# Substitutions in a minibinder against a Vibrionaceae cytochrome c

The target was cytochrome c from Vibrionaceae, and the binder was a helical design of 74 residues. Every structure and binding outcome described here was predicted computationally rather than measured.

Target sequence: MKNLAVVLLPAILAFPAQANEVQQRQDAFSAIEKTVKQVTNALEQSEPDWKTVLASSQQLKSHSQSLMTLFPDGSEEGSKAKSSVWSKPEKFNALMAKMDQGFEQALVESQSQQLAGVKAGLKQAESTCKACHRSYRSRW

Starting design: SALAELREAVREAEEYLAANAEEIRRRGPGSDAAYLVSYLVSMGRLQLQAEGDPETVRRYRTAIARQLRILRAQ

Co-folded model of the target and the binder:
């Protein structure tokens, strides 16, 4: 009738996968892809719709900005992102910075209607999105 | 509070960037971790000034702390 002491194991604080950030980054990448196509089409017209180009470039910059906060530690579960985003972040950081700089260029150049500058910024950002998908998206 | 935690994260990151500016510059054409820390600090300061909603404020605090940790490890 003697109760042995219950050994209370220390609880390992596992941060739950934050589905909100996972969904938000997936939505942001999807929105980026869609908006880049819209801007590219608007720029290929004989008379670019600069109002649309400017508004869409602002949206692209806003999405890349939000993505900087959407990869917190503990958010890998339930997502398509590879663990190397968190364990070896240097290359991922470089891709994110390059994408953001590309959209910044597109935004700045759209303010002065510099067609070649907008296209160069979008091309840089788009190539970065593809590299992110190849390097940091799970195949499983 | 969420704002107080963000303010402390911003202060710590700015102090580190200032104290290590020459080393960061010497690493090459872009310490991408330093770029991201500086970028997030700027956004964090806007959230502090606007007294942003707690969820957004916590996201920036967490992102700043994470990126500062990455920068320090380089």
């Amino acid at each position: 009738m003697k109760n042995l002491a219950v050994v209370l194991l220390p609880a390992i604080l596992a941060f739950p996968a934050q589905a909100n950030e996972v969904q938000q980054r997936q939505d942001a990448f999807s929105a980026i892809e869609k908006t880049v196509k819209q801007v590219t089409n608007a720029l290929e017209q004989s008379e670019p719709d600069w109002k649309t180009v400017l508004a869409s470039s602002q949206q692209l910059k806003s999405h890349s900005q939000s993505l900087m906060t959407l990869f917190p530690d503990g958010s890998e579960e339930g997502s398509k992102a590879k663990s190397s985003v968190w364990s070896k972040p240097e290359k991922f950081n470089a891709l994110m910075a390059k994408m953001d700089q590309g959209f910044e260029q597109a935004l700045v150049e759209s303010q002065s209607q510099q067609l070649a500058g907008v296209k160069a910024g979008l091309k840089q950002a788009e190539s970065t999105c593809k590299a992110c998908h190849r390097s940091y998206r799970s195949r499983w | 509070s969420a704002l107080a935690e963000l303010r402390e994260a911003v202060r710590e990151a700015e102090e580190y960037l200032a104290a290590n500016a020459e080393e960061i510059r010497r690493r090459g054409p872009g310490s991408d971790a330093a770029y991201l820390v500086s970028y997030l600090v700027s956004m964090g300061r806007l959230q502090l000034q606007a007294e942003g909603d707690p969820e957004t404020v916590r996201r920036y605090r967490t992102a700043i702390a994470r990126q500062l940790r990455i920068l320090r490890a380089q």

The starting design met the target through its second and third helices. On helix 2, binder residues L36, Y39 and L40 gathered around target M68, while Y39 and M43 touched target Q65. Binder Y35 lay against target A97 and Q101 and hydrogen-bonded to target D100.

Helix 3 made more polar contacts: binder R59 hydrogen-bonded to target Q24 and T69, and binder R66 and R69 formed salt bridges with target D73. Each variant was built on the current lead, initially this design. Below, residues belong to the binder unless marked as the target's.

## 1. M43->H

M43, on helix 2, rested against target Q65. With M43->H, predicted affinity for the target improved greatly, and the variant became the current lead.

Histidine kept that contact and added a hydrogen bond to target Q65. Elsewhere, Y39 gained a hydrogen bond to target D100, and R59 reached target L70. A polar ring may suit the glutamine amide better than methionine does, though the neighbouring adjustments could also have contributed.

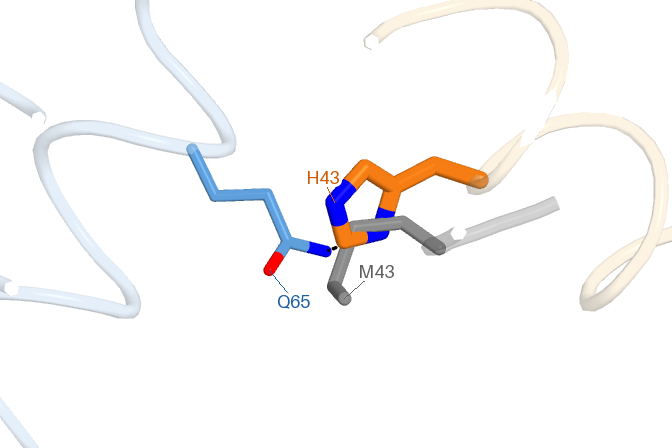
M43->H beside target Q65, with the old side chain in gray, the new one in orange and the target in blue. In every panel, a dashed line is a polar contact in that particular model; the text goes by what most predictions agree on, which may be fewer bonds.

## 2. E12->S/D32->A

In the current lead, neither E12 on helix 1 nor D32 on helix 2 touched the target consistently. With E12->S/D32->A, the binder was expected to bind more tightly, and both substitutions were carried forward.

A32 settled against target N93 and A94, while S12 stayed out of the interface. Either the local fit or the removal of negative charge might have helped, and neither substitution could be credited alone.

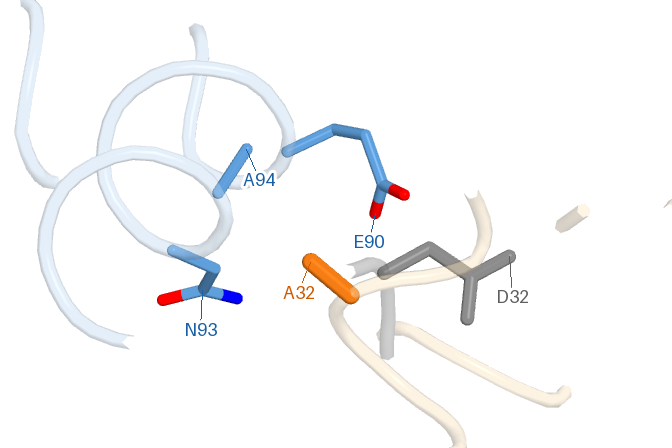
D32->A near target E90, N93 and A94.

## 3. Y60->W

Y60, on helix 3, hydrogen-bonded to target Q65 and leaned on target T69. Y60->W was predicted to make a poorer binder than the current lead and was set aside.

Tryptophan touched both residues but made no hydrogen bond. Y39 also lost contact with target Q65, and R59 with target L70. The missing hydroxyl and the bulkier ring probably both mattered.

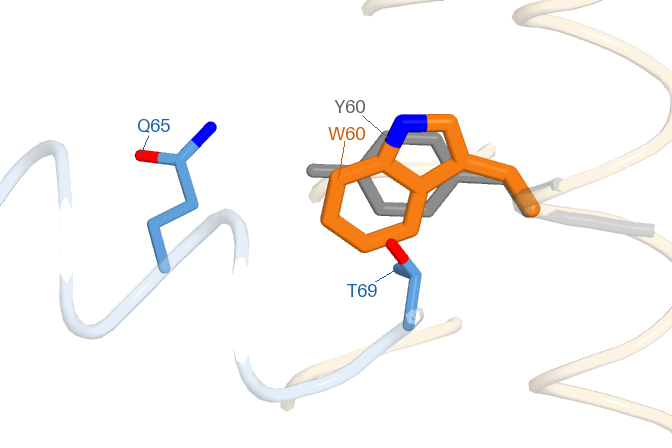
Y60->W beside target Q65 and T69.

## 4. Y39->K

Y39, on helix 2, hydrogen-bonded to target K61 and D100 and lay against target Q65, M68 and D100. The Y39->K change increased the binder's modelled affinity, and this variant became the current lead.

Lysine stayed on target M68 and formed a salt bridge with target E104. Y35 added packing against target D100, although H43 lost its hydrogen bond to target Q65. Lysine likely fits because its hydrocarbon stem can cover methionine while its charged tip reaches an acidic patch.

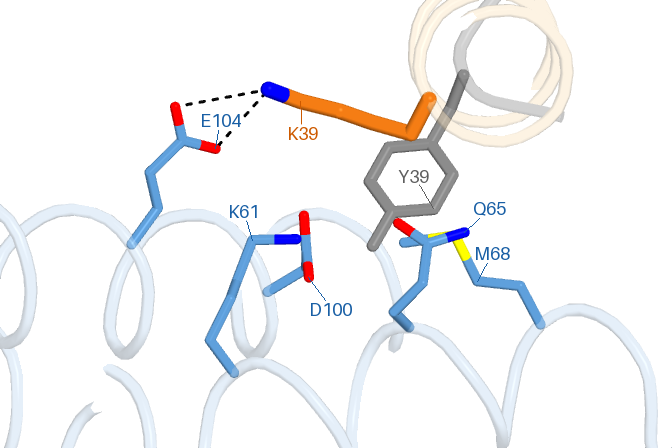
Y39->K among target K61, Q65, M68, D100 and E104.

## 5. A32->G

A32 sat against target N93 and A94. Computed binding for A32->G was essentially unaltered, so alanine stayed.

Glycine only grazed target N93, A94 and A97, and R66 gained a hydrogen bond to the backbone of target V85. The alanine methyl group appeared to contribute little.

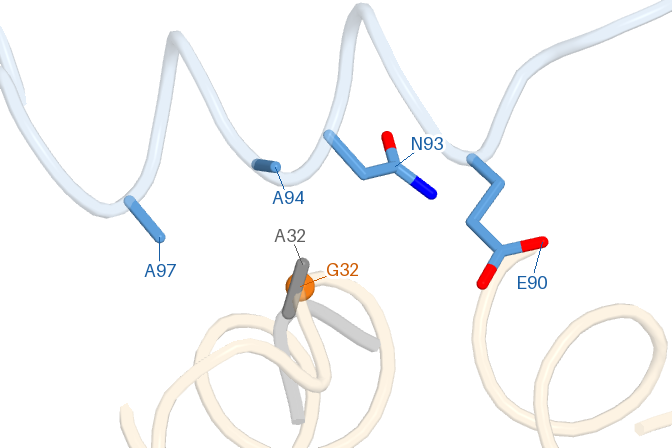
A32->G near target E90, N93, A94 and A97.

## 6. A32->S

This substitution added a hydroxyl to the side chain facing target N93 and A94. The prediction suggested that A32->S would bind about as well as the current lead, which was retained.

Serine reproduced alanine's contacts, so a small polar group seemed acceptable here without offering an advantage.

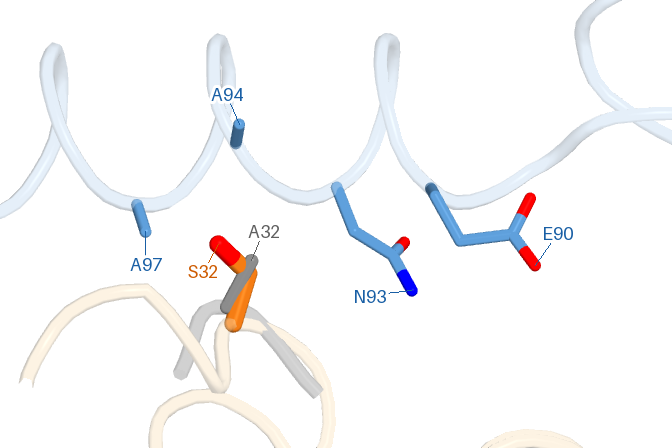
A32->S near target E90, N93, A94 and A97.

## 7. T62->M/R69->N

On helix 3, T62 brushed target P72 and R69 formed a salt bridge with target D73. Predicted affinity was roughly maintained with T62->M/R69->N, and neither substitution was adopted.

M62 still only skimmed target P72, N69 had no stable contact, and R58 gained a salt bridge with target E21. The lost bridge may have been dispensable, or the new one may have offset it.

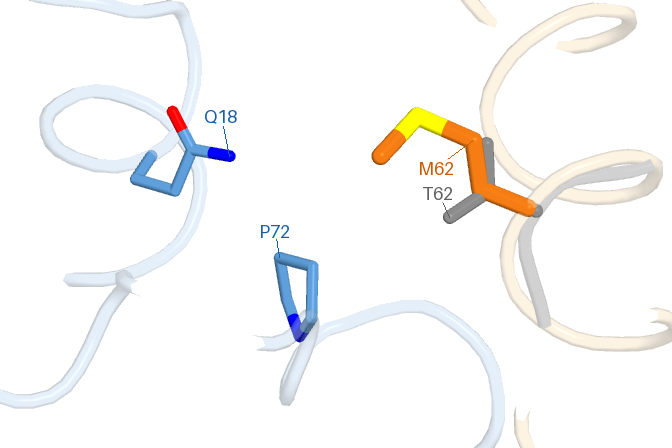
T62->M near target Q18 and P72.

## 8. A32->D

The starting aspartate replaced the alanine lying on target N93 and A94. With A32->D, the binder was expected to bind about as tightly, and the current lead stood.

Aspartate contacted target N93, A94 and A97. Its tolerance left the gain in variant 2 unexplained by contacts: E12->S may have contributed, or position 32 may have mattered more before K39 was present.

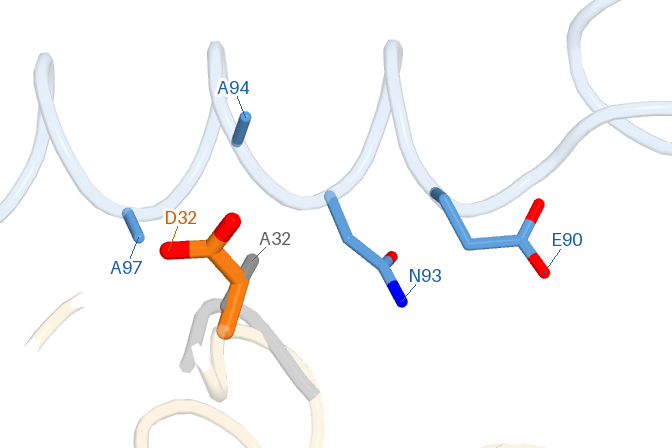
A32->D near target E90, N93, A94 and A97.

## 9. A33->Y/K39->Y

On helix 2, A33 lightly touched target E90 and N93, while K39 covered target M68 and paired with target E104. A33->Y/K39->Y was predicted to give a poorer binder and was dropped.

Y33 found no lasting contact. Y39 lay against target Q65, M68 and D100, hydrogen-bonding to the last, and H43 regained its hydrogen bond to target Q65. Losing the lysine salt bridge was the likely cost, consistent with variant 4, although an effect of Y33 could not be excluded.

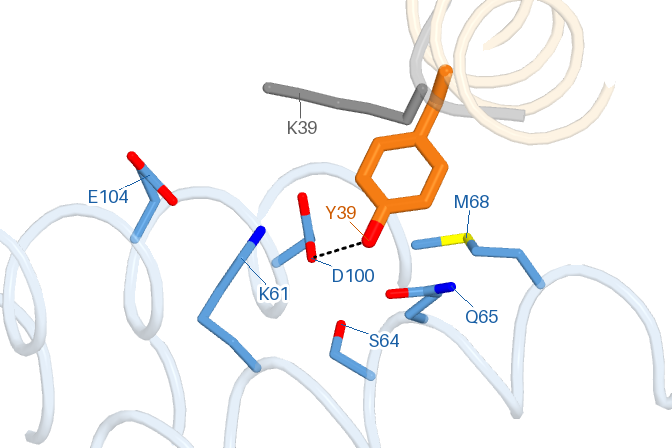
K39->Y among target K61, Q65, M68, D100 and E104.

## 10. R59->Y

R59, on helix 3, made a salt bridge with target E21, hydrogen-bonded to target Q24 and rested on target L70. The R59->Y change sharply decreased predicted affinity, so arginine was kept.

The variant could not be placed reliably on the target, leaving its contacts unknown. A rigid, neutral ring presumably could not replace arginine's reach and positive charge.

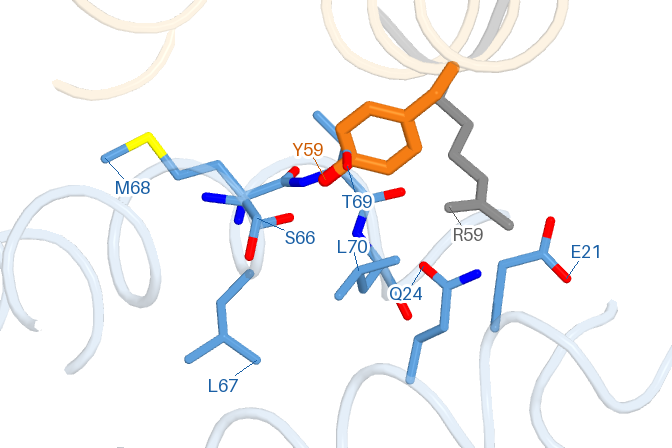
R59->Y, overlaid on the current lead's pose, near target E21, Q24, T69 and L70.

## 11. Y35->V/Q74->K

Y35, on helix 2, spanned target A97, D100 and Q101 and hydrogen-bonded to that aspartate. The terminal Q74 hydrogen-bonded to target E90. Computed binding for Y35->V/Q74->K was weaker, and the pair was discarded.

V35 scarcely reached target A97, and K74 only grazed target E90. K39 gained a salt bridge with target D100, and E55 replaced R59 in bonding to target Q24. Losing the broad tyrosine contact was a plausible cause, but it was not isolated.

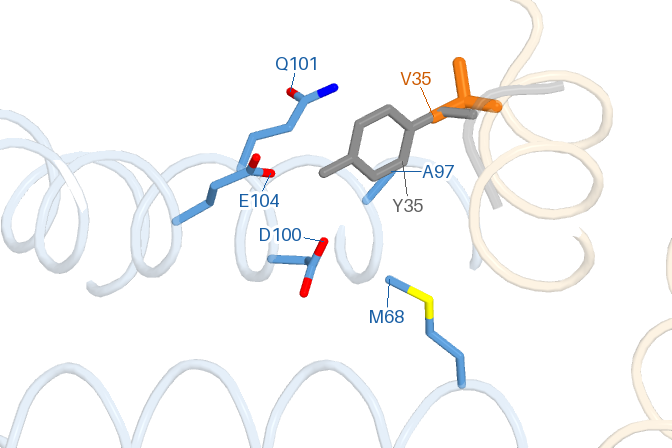
Y35->V near target M68, A97, D100, Q101 and E104.

## 12. R69->N

R69, which paired with target D73, was now changed alone. By prediction, R69->N left the binder about equally potent at binding, and it was not carried forward.

Asparagine again made no steady contact, and this time no new bridge appeared elsewhere. The R69 salt bridge thus seemed dispensable, perhaps because R66 also engaged target D73.

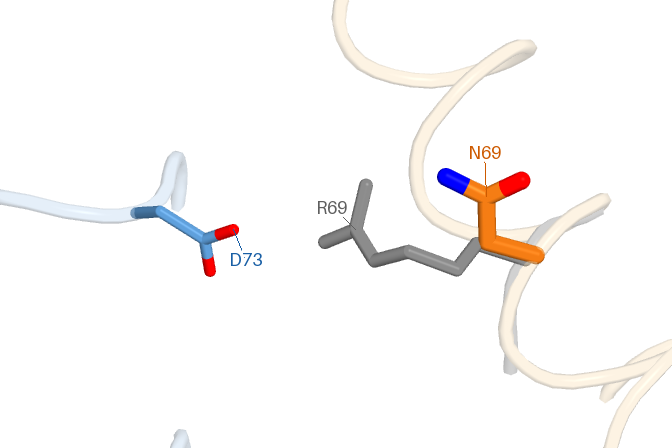
R69->N near target D73.

## 13. K39->G

This substitution removed the side chain that lay on target M68 and bridged to target E104. Predicted affinity worsened with K39->G, and lysine stayed.

Glycine made only a glancing contact with target Q65. The hydrogen bonds from R59 to target Q24 and from Y60 to target Q65 also disappeared. Beyond giving up packing and charge, glycine may have loosened the helix and its seating.

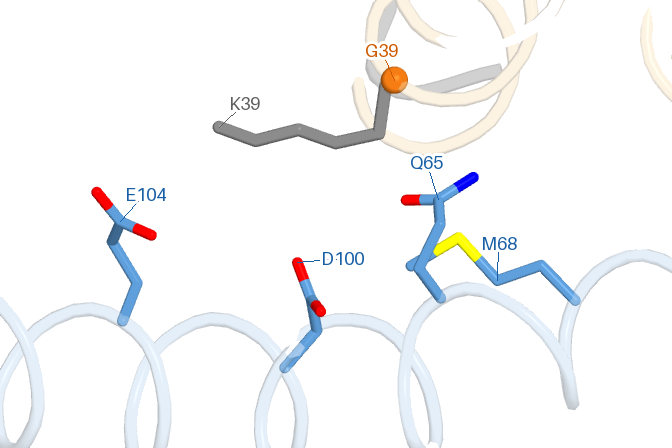
K39->G near target Q65, M68, D100 and E104.

## 14. A50->S

A50, late in helix 2, had no regular contact with the target. With A50->S, the binder was expected to bind about as tightly, leaving the current lead in place.

Serine also stayed clear of the target, which probably explains why this small change was tolerated.

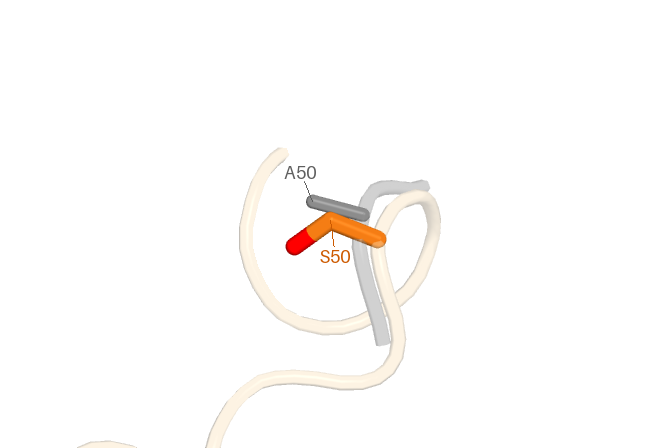
A50->S, with no target residue close enough to be drawn.

## 15. R69->M

Methionine, long but uncharged, replaced the arginine at position 69 that paired with target D73. Against the current lead, R69->M was predicted to leave binding essentially unchanged, and it was not adopted.

M69 held no persistent contact. As with asparagine, the result suggested that a salt bridge visible in a model can add little net binding.

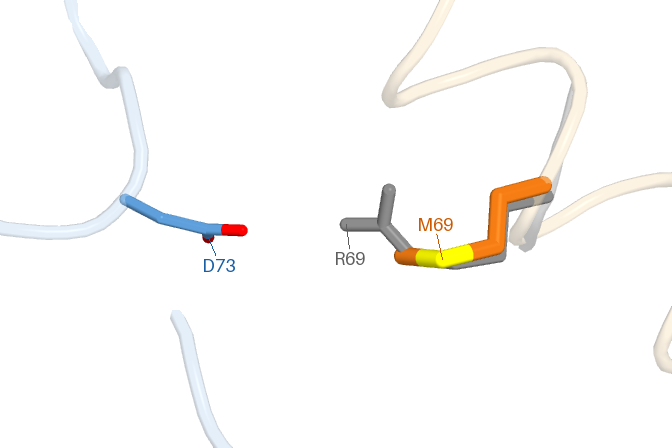
R69->M near target D73.

## 16. Y35->D/Y60->F

Y35 covered target A97, D100 and Q101, and Y60 rested on target T69; they hydrogen-bonded to target D100 and Q65, respectively. The Y35->D/Y60->F change greatly decreased modelled affinity and was rejected.

D35 hardly reached target A97, while F60 stayed on target T69 without a hydrogen bond. K39 switched its salt bridge from target E104 to target D100, and A32 left target N93. Lost aromatic packing, repulsion between D35 and the acidic patch, and the missing Y60 hydroxyl could all have contributed.

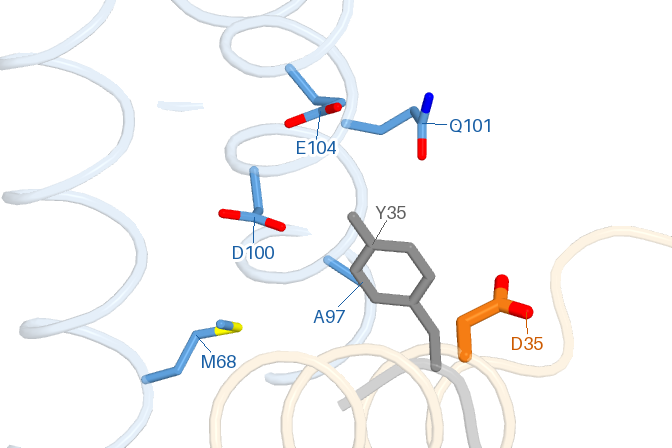
Y35->D near target M68, A97, D100, Q101 and E104.

## 17. L36->Y/L40->G

Both helix 2 leucines pressed on target M68, and L36 also met target N93 and A97. Computed binding for L36->Y/L40->G was weaker, so both leucines remained.

Y36 lay against target M68, M96 and A97 and hydrogen-bonded to the backbone of target M96 and A97, but G40 nearly lost contact with target M68. H43 bonded to target Q65 and R59 touched target T69, while K39 lost its salt bridge. The added contacts apparently could not make up for that loss and the thinner hydrophobic cover, though the substitutions were not tested separately.

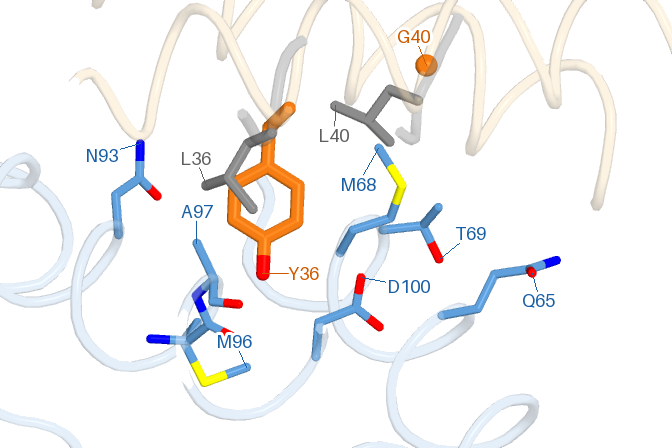
L36->Y/L40->G around target M68, N93, M96 and A97.

## 18. K39->F

Phenylalanine replaced the lysine that touched target M68 and paired with target E104. The prediction indicated that K39->F would render the binder less potent at binding, and the current lead was retained.

The ring lay against target Q65, M68 and D100, and H43 recovered its hydrogen bond to target Q65. With tyrosine, glycine and phenylalanine all trailing lysine, positive charge seemed more useful here than aromatic packing.

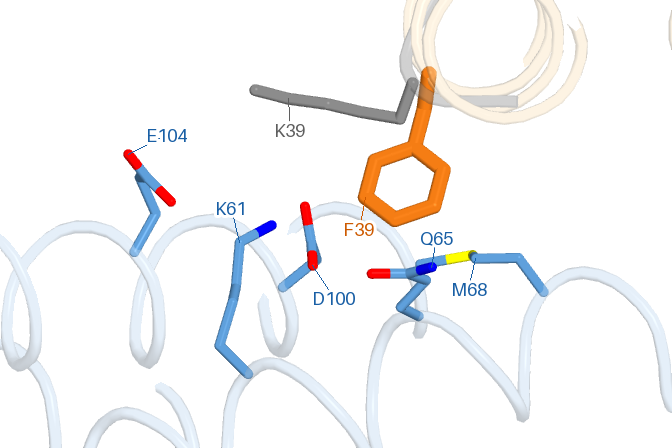
K39->F among target K61, Q65, M68, D100 and E104.

## 19. L40->P/H43->L

On helix 2, L40 contacted target M68 and H43 contacted target Q65. Predicted affinity worsened greatly with L40->P/H43->L, and neither substitution was kept.

Both new residues touched the same partners as before, yet K39 lost its bridge to target E104, and R59 and Y60 lost their hydrogen bonds to target Q24 and Q65. Proline lacks the backbone amide hydrogen a helix needs and may have distorted the binding face. Replacing the polar histidine could also have hurt.

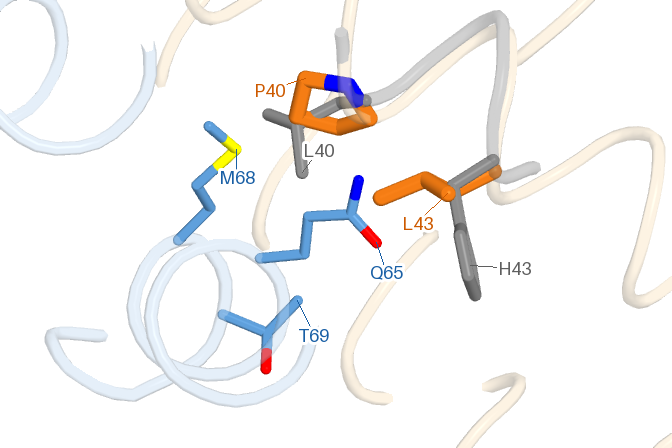
L40->P/H43->L near target Q65, M68 and T69.

## The final design and what the target favors

The best design overall was variant 4, carrying E12->S/D32->A/Y39->K/M43->H. It was predicted to bind far better than the starting design, and its interface was modelled with confidence.

Final design: SALAELREAVRSAEEYLAANAEEIRRRGPGSAAAYLVSKLVSHGRLQLQAEGDPETVRRYRTAIARQLRILRAQ

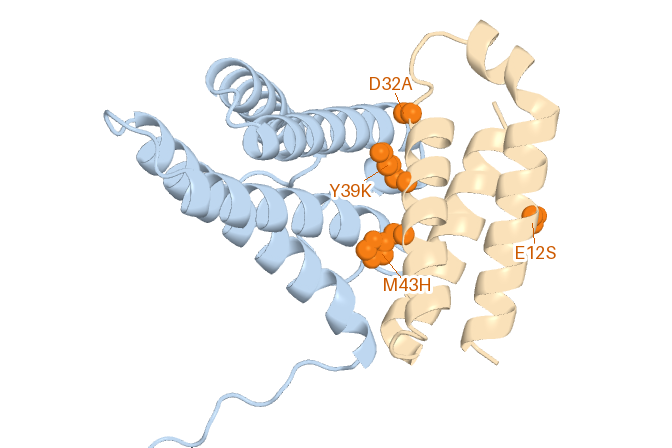
The whole final complex, with the target in pale blue, the binder in pale orange and the side chains that differ from the start as orange spheres.

On helix 2, the predictions favor hydrophobic cover for target M68, supplied by L36 and L40, with polar residues around it. The clearest single-substitution evidence supports lysine at 39, reaching target E104, and histidine over methionine at 43, beside target Q65. The histidine's hydrogen bond was absent from the final design, so it may not be the whole reason for that preference. Tyrosine at 35, across target A97, D100 and Q101, also appears valuable, though it and the leucines were changed only in pairs of substitutions.

On helix 3, the predictions favor arginine at 59 for target E21, Q24 and L70, and tyrosine at 60 for target Q65 and T69. Binder A63, R66, Q67 and I70 met target T69, D73, N93 and P89, respectively, but were never varied. Binder positions 32, 50, 62 and 69 tolerated the replacements tried in the final design.

The predictions argue against removing the positive charge at 39 or 59 and against enlarging the ring at 60. Less directly, they disfavor a short or acidic side chain at 35 and glycine or proline at 40.